A histidine on an exposed loop is the landmark of this site, with a tryptophan, a tyrosine and two arginines nearby. It belongs to the target, a bacterial EVE domain-containing protein.

Target sequence: MSKLVELIRESKSAKKEEMVPTTLRLPVKLNSYVEGLADQLSLSKQEMLLRLVEEGVNAAENELKLDDREEERKKQAAEREMQGKCSFHVLNTNKRHSVEDHEWMIREGVAAAFYDPWKYNIDRLKKGDVVFLYENGVGIVAYGTATGEVLVADHDDDRDETHYQKLQDFKRLSSKPLPAAEIKKTLSRNVVFLRTMSAMPDGQKVLDKLATYERT

The starting design is an 89-residue minibinder with three helices: SDFDDFFGADDAESEAEIRDLKQQVQVLLQRAAEAKQSGNEEAQALAEQIEQIIRRVLERLQKRQAPAAEVLLDQALGLFYQLKRILKQ

The two are predicted to dock like this:
């Protein structure tokens, strides 16, 4: 997927990619679907068809290399298990989208996410992982250790659209959140926490900072 | 000091990040399409805004500008929450 997107960008930047004219006759129903999708995405029909063909080629290549992909996935999983064990994550509470969800997470001491596909971020947390709860505009406002047990609840009237885990040793930084500027200083790199959940491989540095932070 | 470690790790992480972002795009487009069929005029307007943002996300992904794409997807997520609230009324 991303290699295909990269190739498209490079081809357009080169401005010398040769194009071959090709005629397609489409069944009426398929043609209507393509035109509708192009309209939905504000693309020309030609641009939409090109993207669909490129996606089809990628899928075909993946199917033709299925055994190689299976072995590569097994190798990567083994490497993750051996190197392991990224233990640190930042979970955006998304307070600007739902104050209620944010407050529930802090009050109950849980790592939570809502709706497909964001809720499945919680399913990737393993027992012992440290989760920093991040509030945009404020910083890290709480943290704790995942239990590894995924719990499921409704979100409002939507069945099973909340996934969450309890956080052990939960610490609230109510009076002194750790702002983005301090995180940047601690990690010696710029950080952006807009995704629902992000890995923080160097998170031990932040945890060490937090151990002394409230005393200053 | 090993150039292969330096470049190889970046490529693998970028591919996974782009894949995750594209999955979010697909879900949001499906949600927008469903909302346009709801018969609710306000929901249809929100769905159209989501679609406009998603087009910009795809343009940013084509340019390999993942941080900019993430900013735009965050905006779309906010509109999705509004959409859910409207459809519950």
């Amino acid at each position: 997927m991303s290699k295909l997107v990269e190739l498209i960008r490079e081809s357009k930047s080169a401005k010398k990619e040769e194009m071959v004219p090709t005629t397609l006759r489409l069944p009426v129903k398929l043609n209507s679907y393509v035109e509708g999708l192009a309209d939905q995405l504000s693309l020309s029909k030609q641009e939409m068809l090109l993207r669909l063909v490129e996606e089809g080629v990628n899928a075909a290549e993946n199917e033709l290399k299925l055994d190689d992909r299976e072995e590569e996935r097994k190798k990567q999983a083994a490497e993750r298990e051996m190197q392991g064990k990224c233990s640190f994550h930042v979970l955006n509470t998304n307070k600007r989208h739902s104050v209620e969800d944010h407050e529930w997470m802090i009050r109950e001491g849980v790592a939570a996410a809502f709706y497909d596909p964001w809720k499945y971020n919680i399913d990737r947390l393993k027992k012992g992982d440290v989760v920093f709860l991040y509030e945009n505009g404020v910083g890290i406002v709480a943290y704790g250790t995942a239990t590894g047990e995924v719990l499921v609840a409704d979100h409002d009237d939507d069945r099973d659209e909340t996934h969450y885990q309890k956080l052990q040793d939960f610490k609230r930084l109510s009076s002194k959140p750790l702002p983005a500027a301090e995180i940047k200083k601690t990690l010696s790199r710029n950080v952006v926490f807009l995704r629902t959940m992000s890995a923080m491989p160097d998170g031990q540095k932040v945890l060490d900072k937090l151990a002394t932070y409230e005393r200053t | 000091s090993d150039f292969d470690d330096f470049f190889g790790a970046d490529d693998a992480e970028s591919e996974a990040e782009i894949r995750d972002l594209k999955q979010q795009v697909q879900v949001l487009l499906q949600r927008a399409a469903e909302a346009k069929q709801s018969g609710n005029e306000e929901a249809q307007a929100l769905a159209e805004q989501i679609e406009q943002i998603i087009r910009r996300v795809l343009e940013r992904l084509q340019k390999r500008q993942a941080p900019a794409a993430e900013v735009l997807l965050d905006q779309a997520l906010g509109l999705f929450y509004q959409l859910k609230r409207i459809l519950k009324q």

All structures and outcomes here are computed, so they express a model's expectation of binding and have not been measured. Each variant is compared with the current lead, initially the starting design. Target residues are marked as such, and all others are the binder's.

What do E51H and Q62L do in helix 2?

Prediction: The variant ranks about level and is not kept. E51 gives up its hydrogen bond to target Q40, and Q62 its bond to target R51. The pose shifts and E70 gains a salt bridge to target R195, which may compensate.

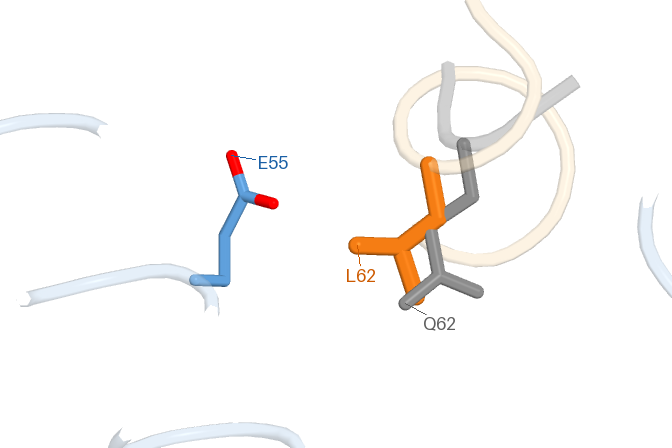
Q62L near target E55, with old side chains gray, new ones orange and target residues blue. Only one of the repeated predictions is pictured each time, with dashes for its possible hydrogen bonds; the text goes by what most predictions agree on, which may be fewer bonds.

How does the design respond to E17R in helix 1 with Y81A in helix 3?

Prediction: It is far inferior by the score, with no reliable pose. Alanine removes the ring that lay against target H97 and S98, while arginine puts a positive charge near target R195. Either could be responsible.

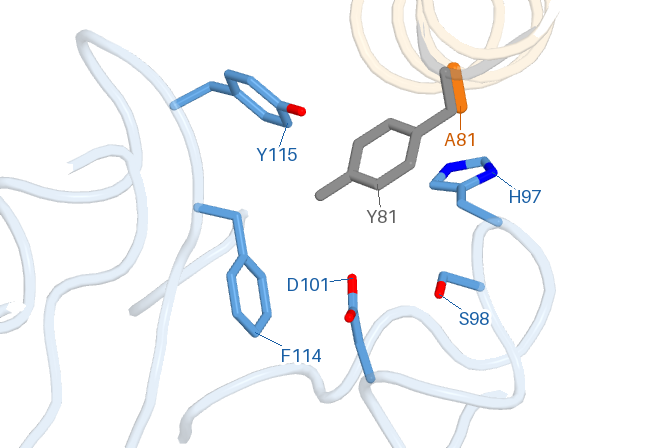
Y81A beside target H97, S98 and Y115.

What follows from G78L and Y81K, both in helix 3?

Prediction: Binding is predicted to weaken greatly, and the model cannot place the binder confidently. Leucine may crowd target H97, which G78 only grazed, and flexible, charged lysine is probably a poor stand-in for a flat ring.

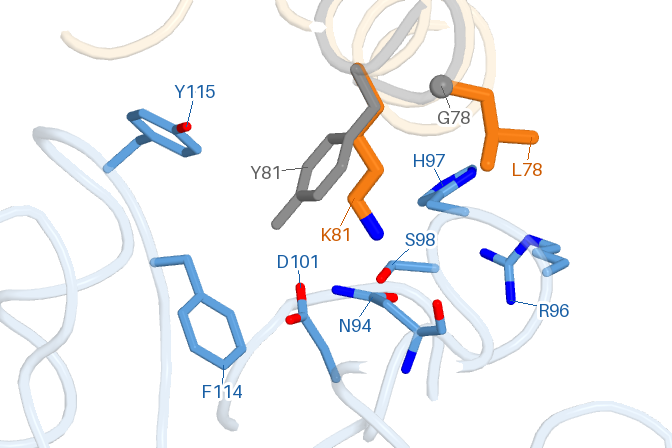
G78L and Y81K beside target R96, H97 and S98.

How do Q24I and L28V fare in helix 1?

Prediction: The pair ranks far lower. Q24 both touched and hydrogen-bonded to target W118, whereas isoleucine rests on target P117 and cannot form that bond. V28 still reaches the tryptophan, but the pose moves and K88 loses its salt bridge to target D156. The missing hydrogen bond is one plausible cause.

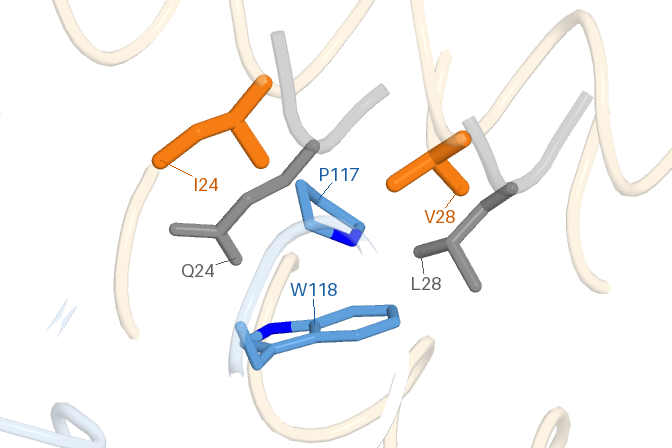
Q24I and L28V with target P117 and W118.

What happens when E17Q and D74N turn two acids into amides?

Prediction: The rank is essentially unchanged, and the lead stays. Q17 settles against target R195. N74, in helix 3, loses the salt bridge to target R96 but keeps the hydrogen bonds to target H97 and adds one to target N94. Hydrogen bonding may matter more here than charge.

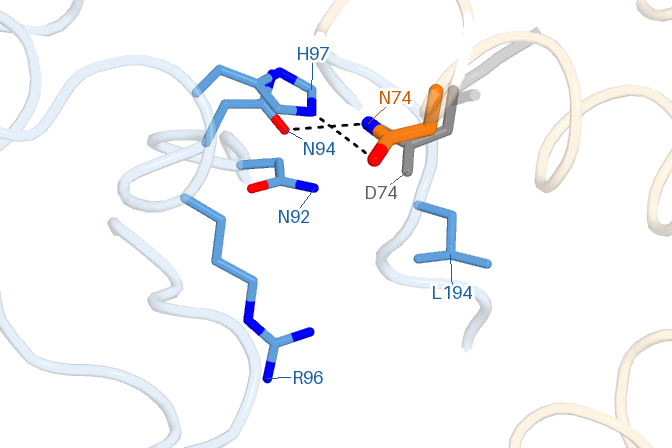
D74N among target N94, R96 and H97.

What about A32Q in helix 1 with K63Y in helix 2?

Prediction: This variant is inferior by the score. Neither position holds a steady contact before or after, so although the pose shifts, the contacts do not explain the decline.

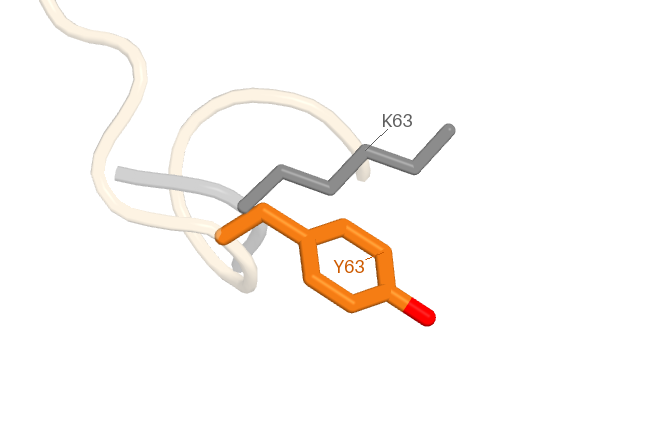
K63Y, with no target residue close enough to draw.

Where do I54L in helix 2 and R85Y in helix 3 leave the design?

Prediction: It ranks far lower and has no dependable pose. I54 only brushed target L41, but R85 hydrogen-bonded to the backbone of target H97. Losing arginine's long donor side chain is a reasonable suspect, though the two substitutions are not separated.

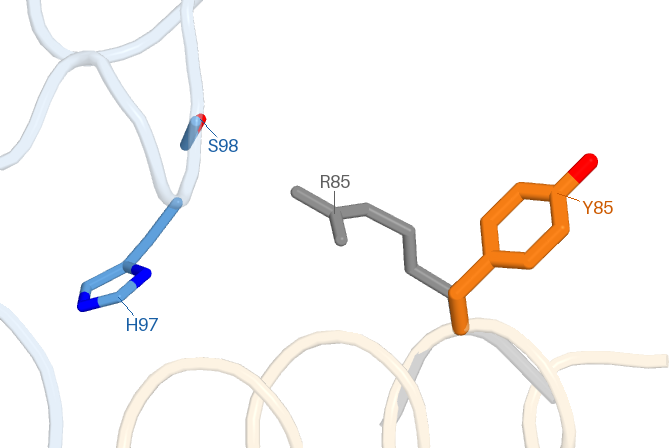
R85Y near target H97 and S98.

How does Y81F fare alongside R64N, in a loop?

Prediction: The score holds about steady, and neither is adopted. Position 64 stays clear of the target. Phenylalanine keeps the packing against target H97 and S98 and also reaches target Y115. Set beside the alanine and lysine variants, this suggests that the ring matters more than its hydroxyl.

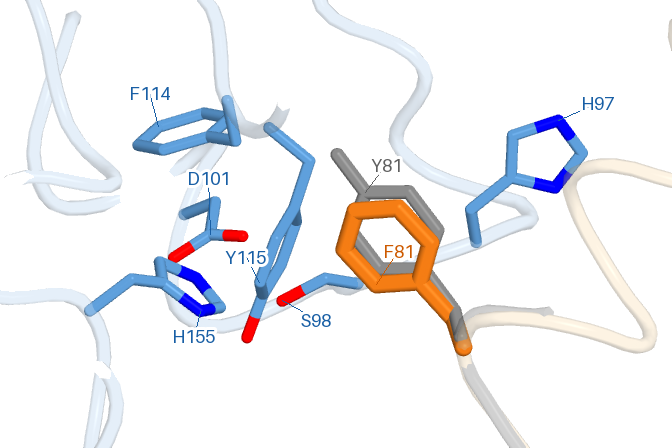
Y81F beside target H97, S98 and Y115.

What does K63Q do alone?

Prediction: It ranks on a par with the lead, which stands. Neither side chain engages the target consistently, so this charge appears dispensable.

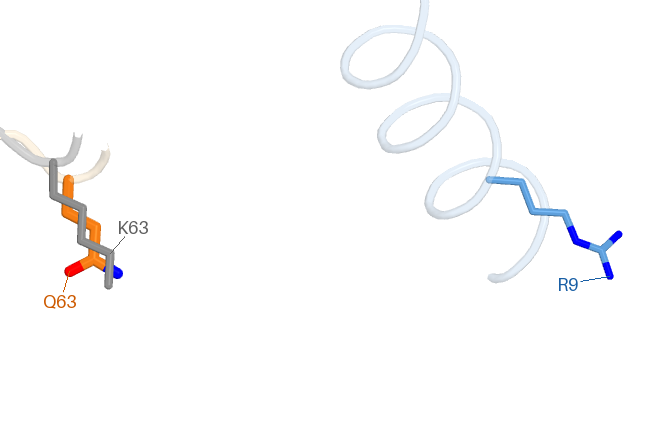
K63Q with target R9.

What comes of L77I, an exchange of isomers in helix 3?

Prediction: Binding is predicted to strengthen greatly, and this becomes the current lead. Both side chains sit against target H97 and W118, but isoleucine branches closer to the backbone. In the adjusted pose, Q23 meets target P117, Y81 meets target Y115, and E70 forms a salt bridge with target R195. These contacts also appear in variants that rank level, so a better fit at position 77 itself is a likely contributor.

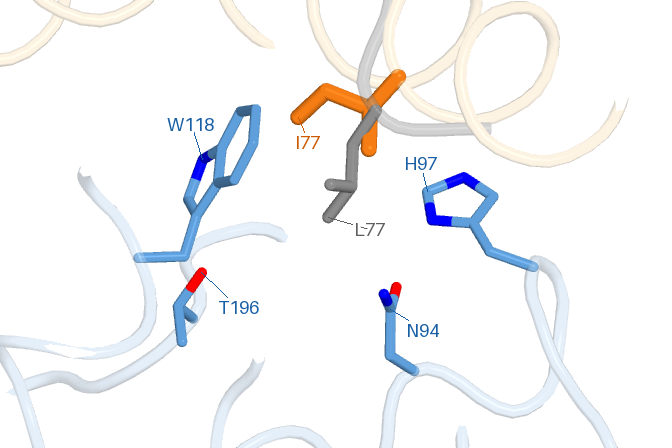
L77I beside target H97 and W118.

With I77 in place, what do F6M in the opening loop and R55E in helix 2 do?

Prediction: The rank barely moves, so both are dropped. Position 6 has no lasting contact either way. Glutamate forfeits R55's hydrogen bonds to target S42 and the backbone of target Q40 and L41, suggesting that this patch contributes little.

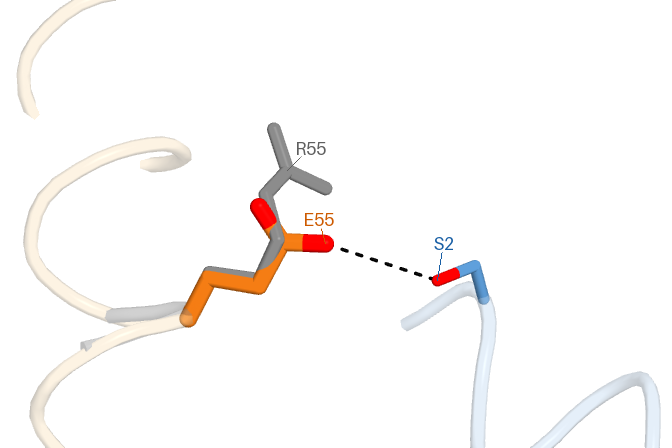
R55E with target S2.

What is the effect of D74S?

Prediction: The variant ranks lower. Serine keeps the backbone hydrogen bond with target H97 but loses the other bond to that residue and the salt bridge to target R96. Since asparagine was tolerated earlier, serine's shorter reach is a likelier cause than its lack of charge.

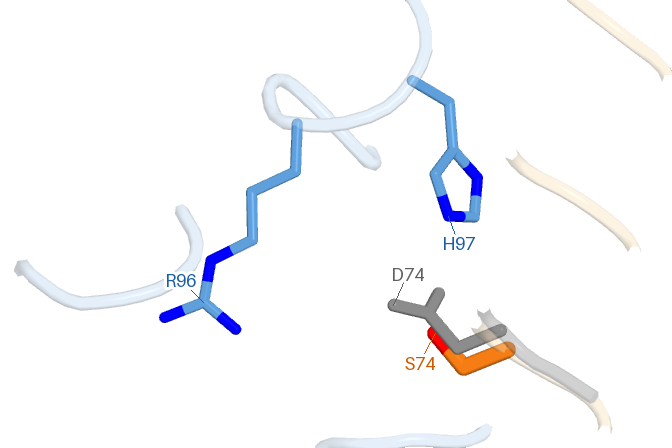
D74S beside target R96 and H97.

How do P67I and E70L play out at the start of helix 3?

Prediction: The variant is superior by the score and takes over as the current lead. Proline made no steady contact, while I67 lies against target V192. L70 trades the salt bridge with target R195 for packing against it and target L194. Nonpolar side chains seem to suit this greasy loop, though the two share the credit.

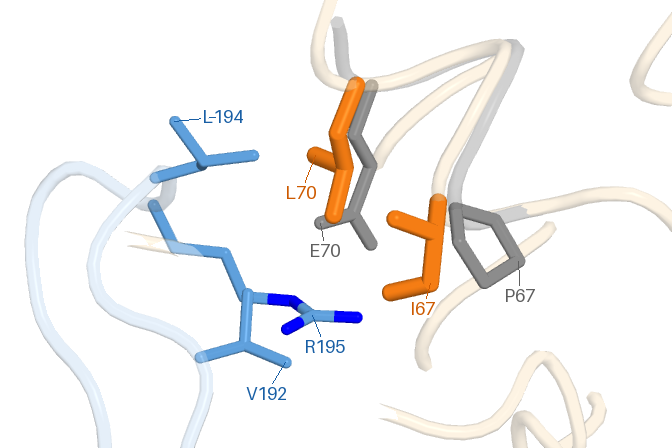
P67I and E70L with target V192, L194 and R195.

What does F7Y do in the opening loop?

Prediction: It scores much the same and is not retained. Both residues make a backbone hydrogen bond with target K184, and the added hydroxyl brings no evident benefit.

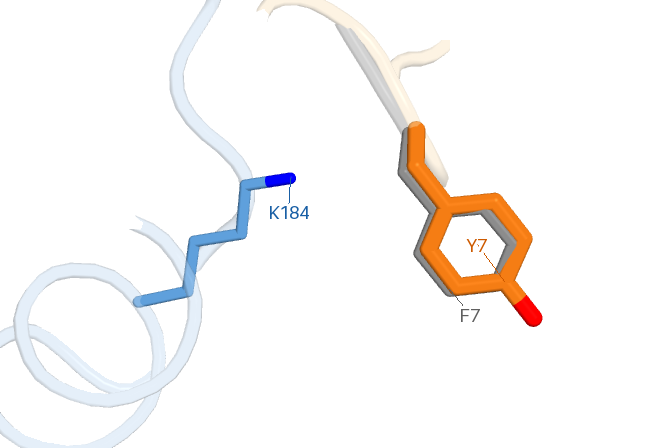
F7Y near target K184.

What results from I77L with F80V in helix 3?

Prediction: Binding is predicted to weaken sharply. L77 still touches target H97 and W118, and the smaller V80 still touches target Y115 and W118, but Q24 loses its hold on that tryptophan. Undoing L77I could account for much of the drop, leaving valine's share unclear.

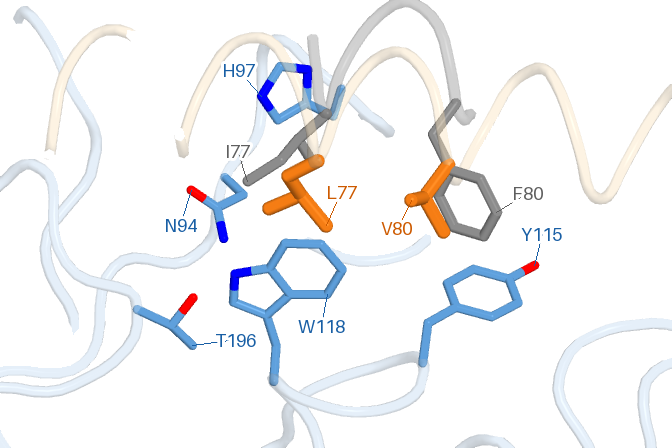
I77L and F80V with target H97, Y115 and W118.

How do E17I and D20E perform in helix 1?

Prediction: They rank higher, giving a new current lead. E17 hardly reached target R195, and D20 had lost its original salt bridge to it. Now I17 packs against that arginine as L70 leaves it, and the longer E20 restores the bridge. Together they plausibly satisfy both its hydrocarbon stem and its charged tip.

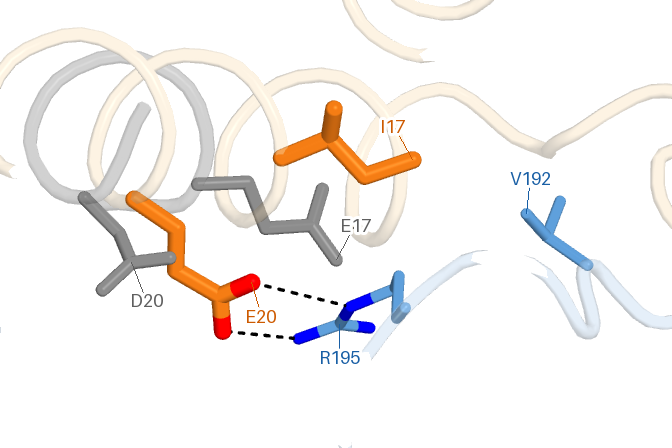
E17I and D20E with target V192 and R195.

What do L70Q and G78D do in helix 3?

Prediction: The variant is far inferior by the score. Q70 still touches target L194, and D78 only skims target R96 and H97. However, the pose shifts, parting I67 from target V192 and breaking D74's backbone hydrogen bond with target H97. Earlier leads accommodated a polar residue at 70, so crowding at 78 is a plausible, unproven cause.

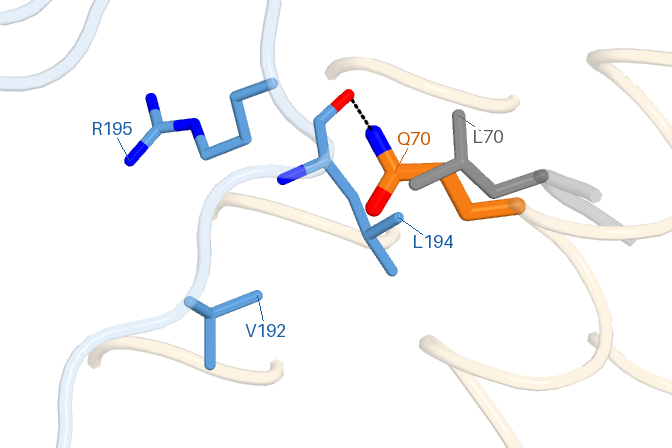
L70Q with target V192, L194 and R195.

The best design overall carries E17I, D20E, P67I, E70L and L77I. It ranks far above the start, and its predicted interface is confident.

Final sequence: SDFDDFFGADDAESEAIIRELKQQVQVLLQRAAEAKQSGNEEAQALAEQIEQIIRRVLERLQKRQAIAALVLLDQAIGLFYQLKRILKQ

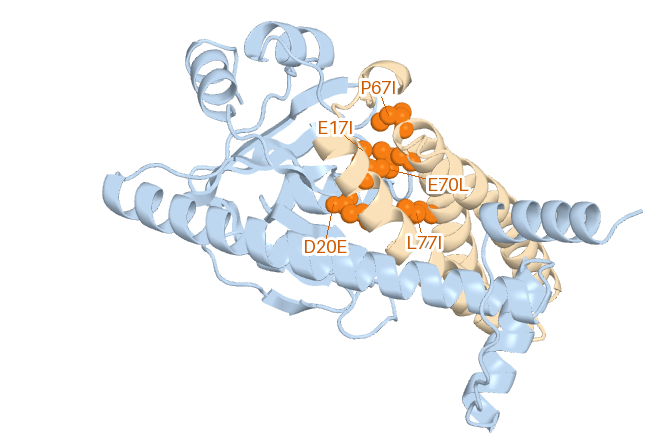
The final complex, with the target pale blue, the binder pale orange and side chains that differ from the start as orange spheres.

The predictions favor a binder built around target H97 and W118. Isoleucine at 77, touching both, has the clearest support. Around the histidine, they favor aspartate or asparagine at 74, an aromatic ring at 81 and probably arginine at 85. Around the tryptophan and target Y115, they support keeping Q24, L28 and F80, though these were changed only in pairs. Target V192 and L194 appear to suit nonpolar residues at 67 and 70, and target R195 suits isoleucine at 17 with glutamate at 20.

The predictions argue against serine at 74 and leucine at 77. Less certainly, they also disfavor losing the ring at 81 or placing leucine or aspartate at G78. The polar contacts from helix 2 appear to matter much less.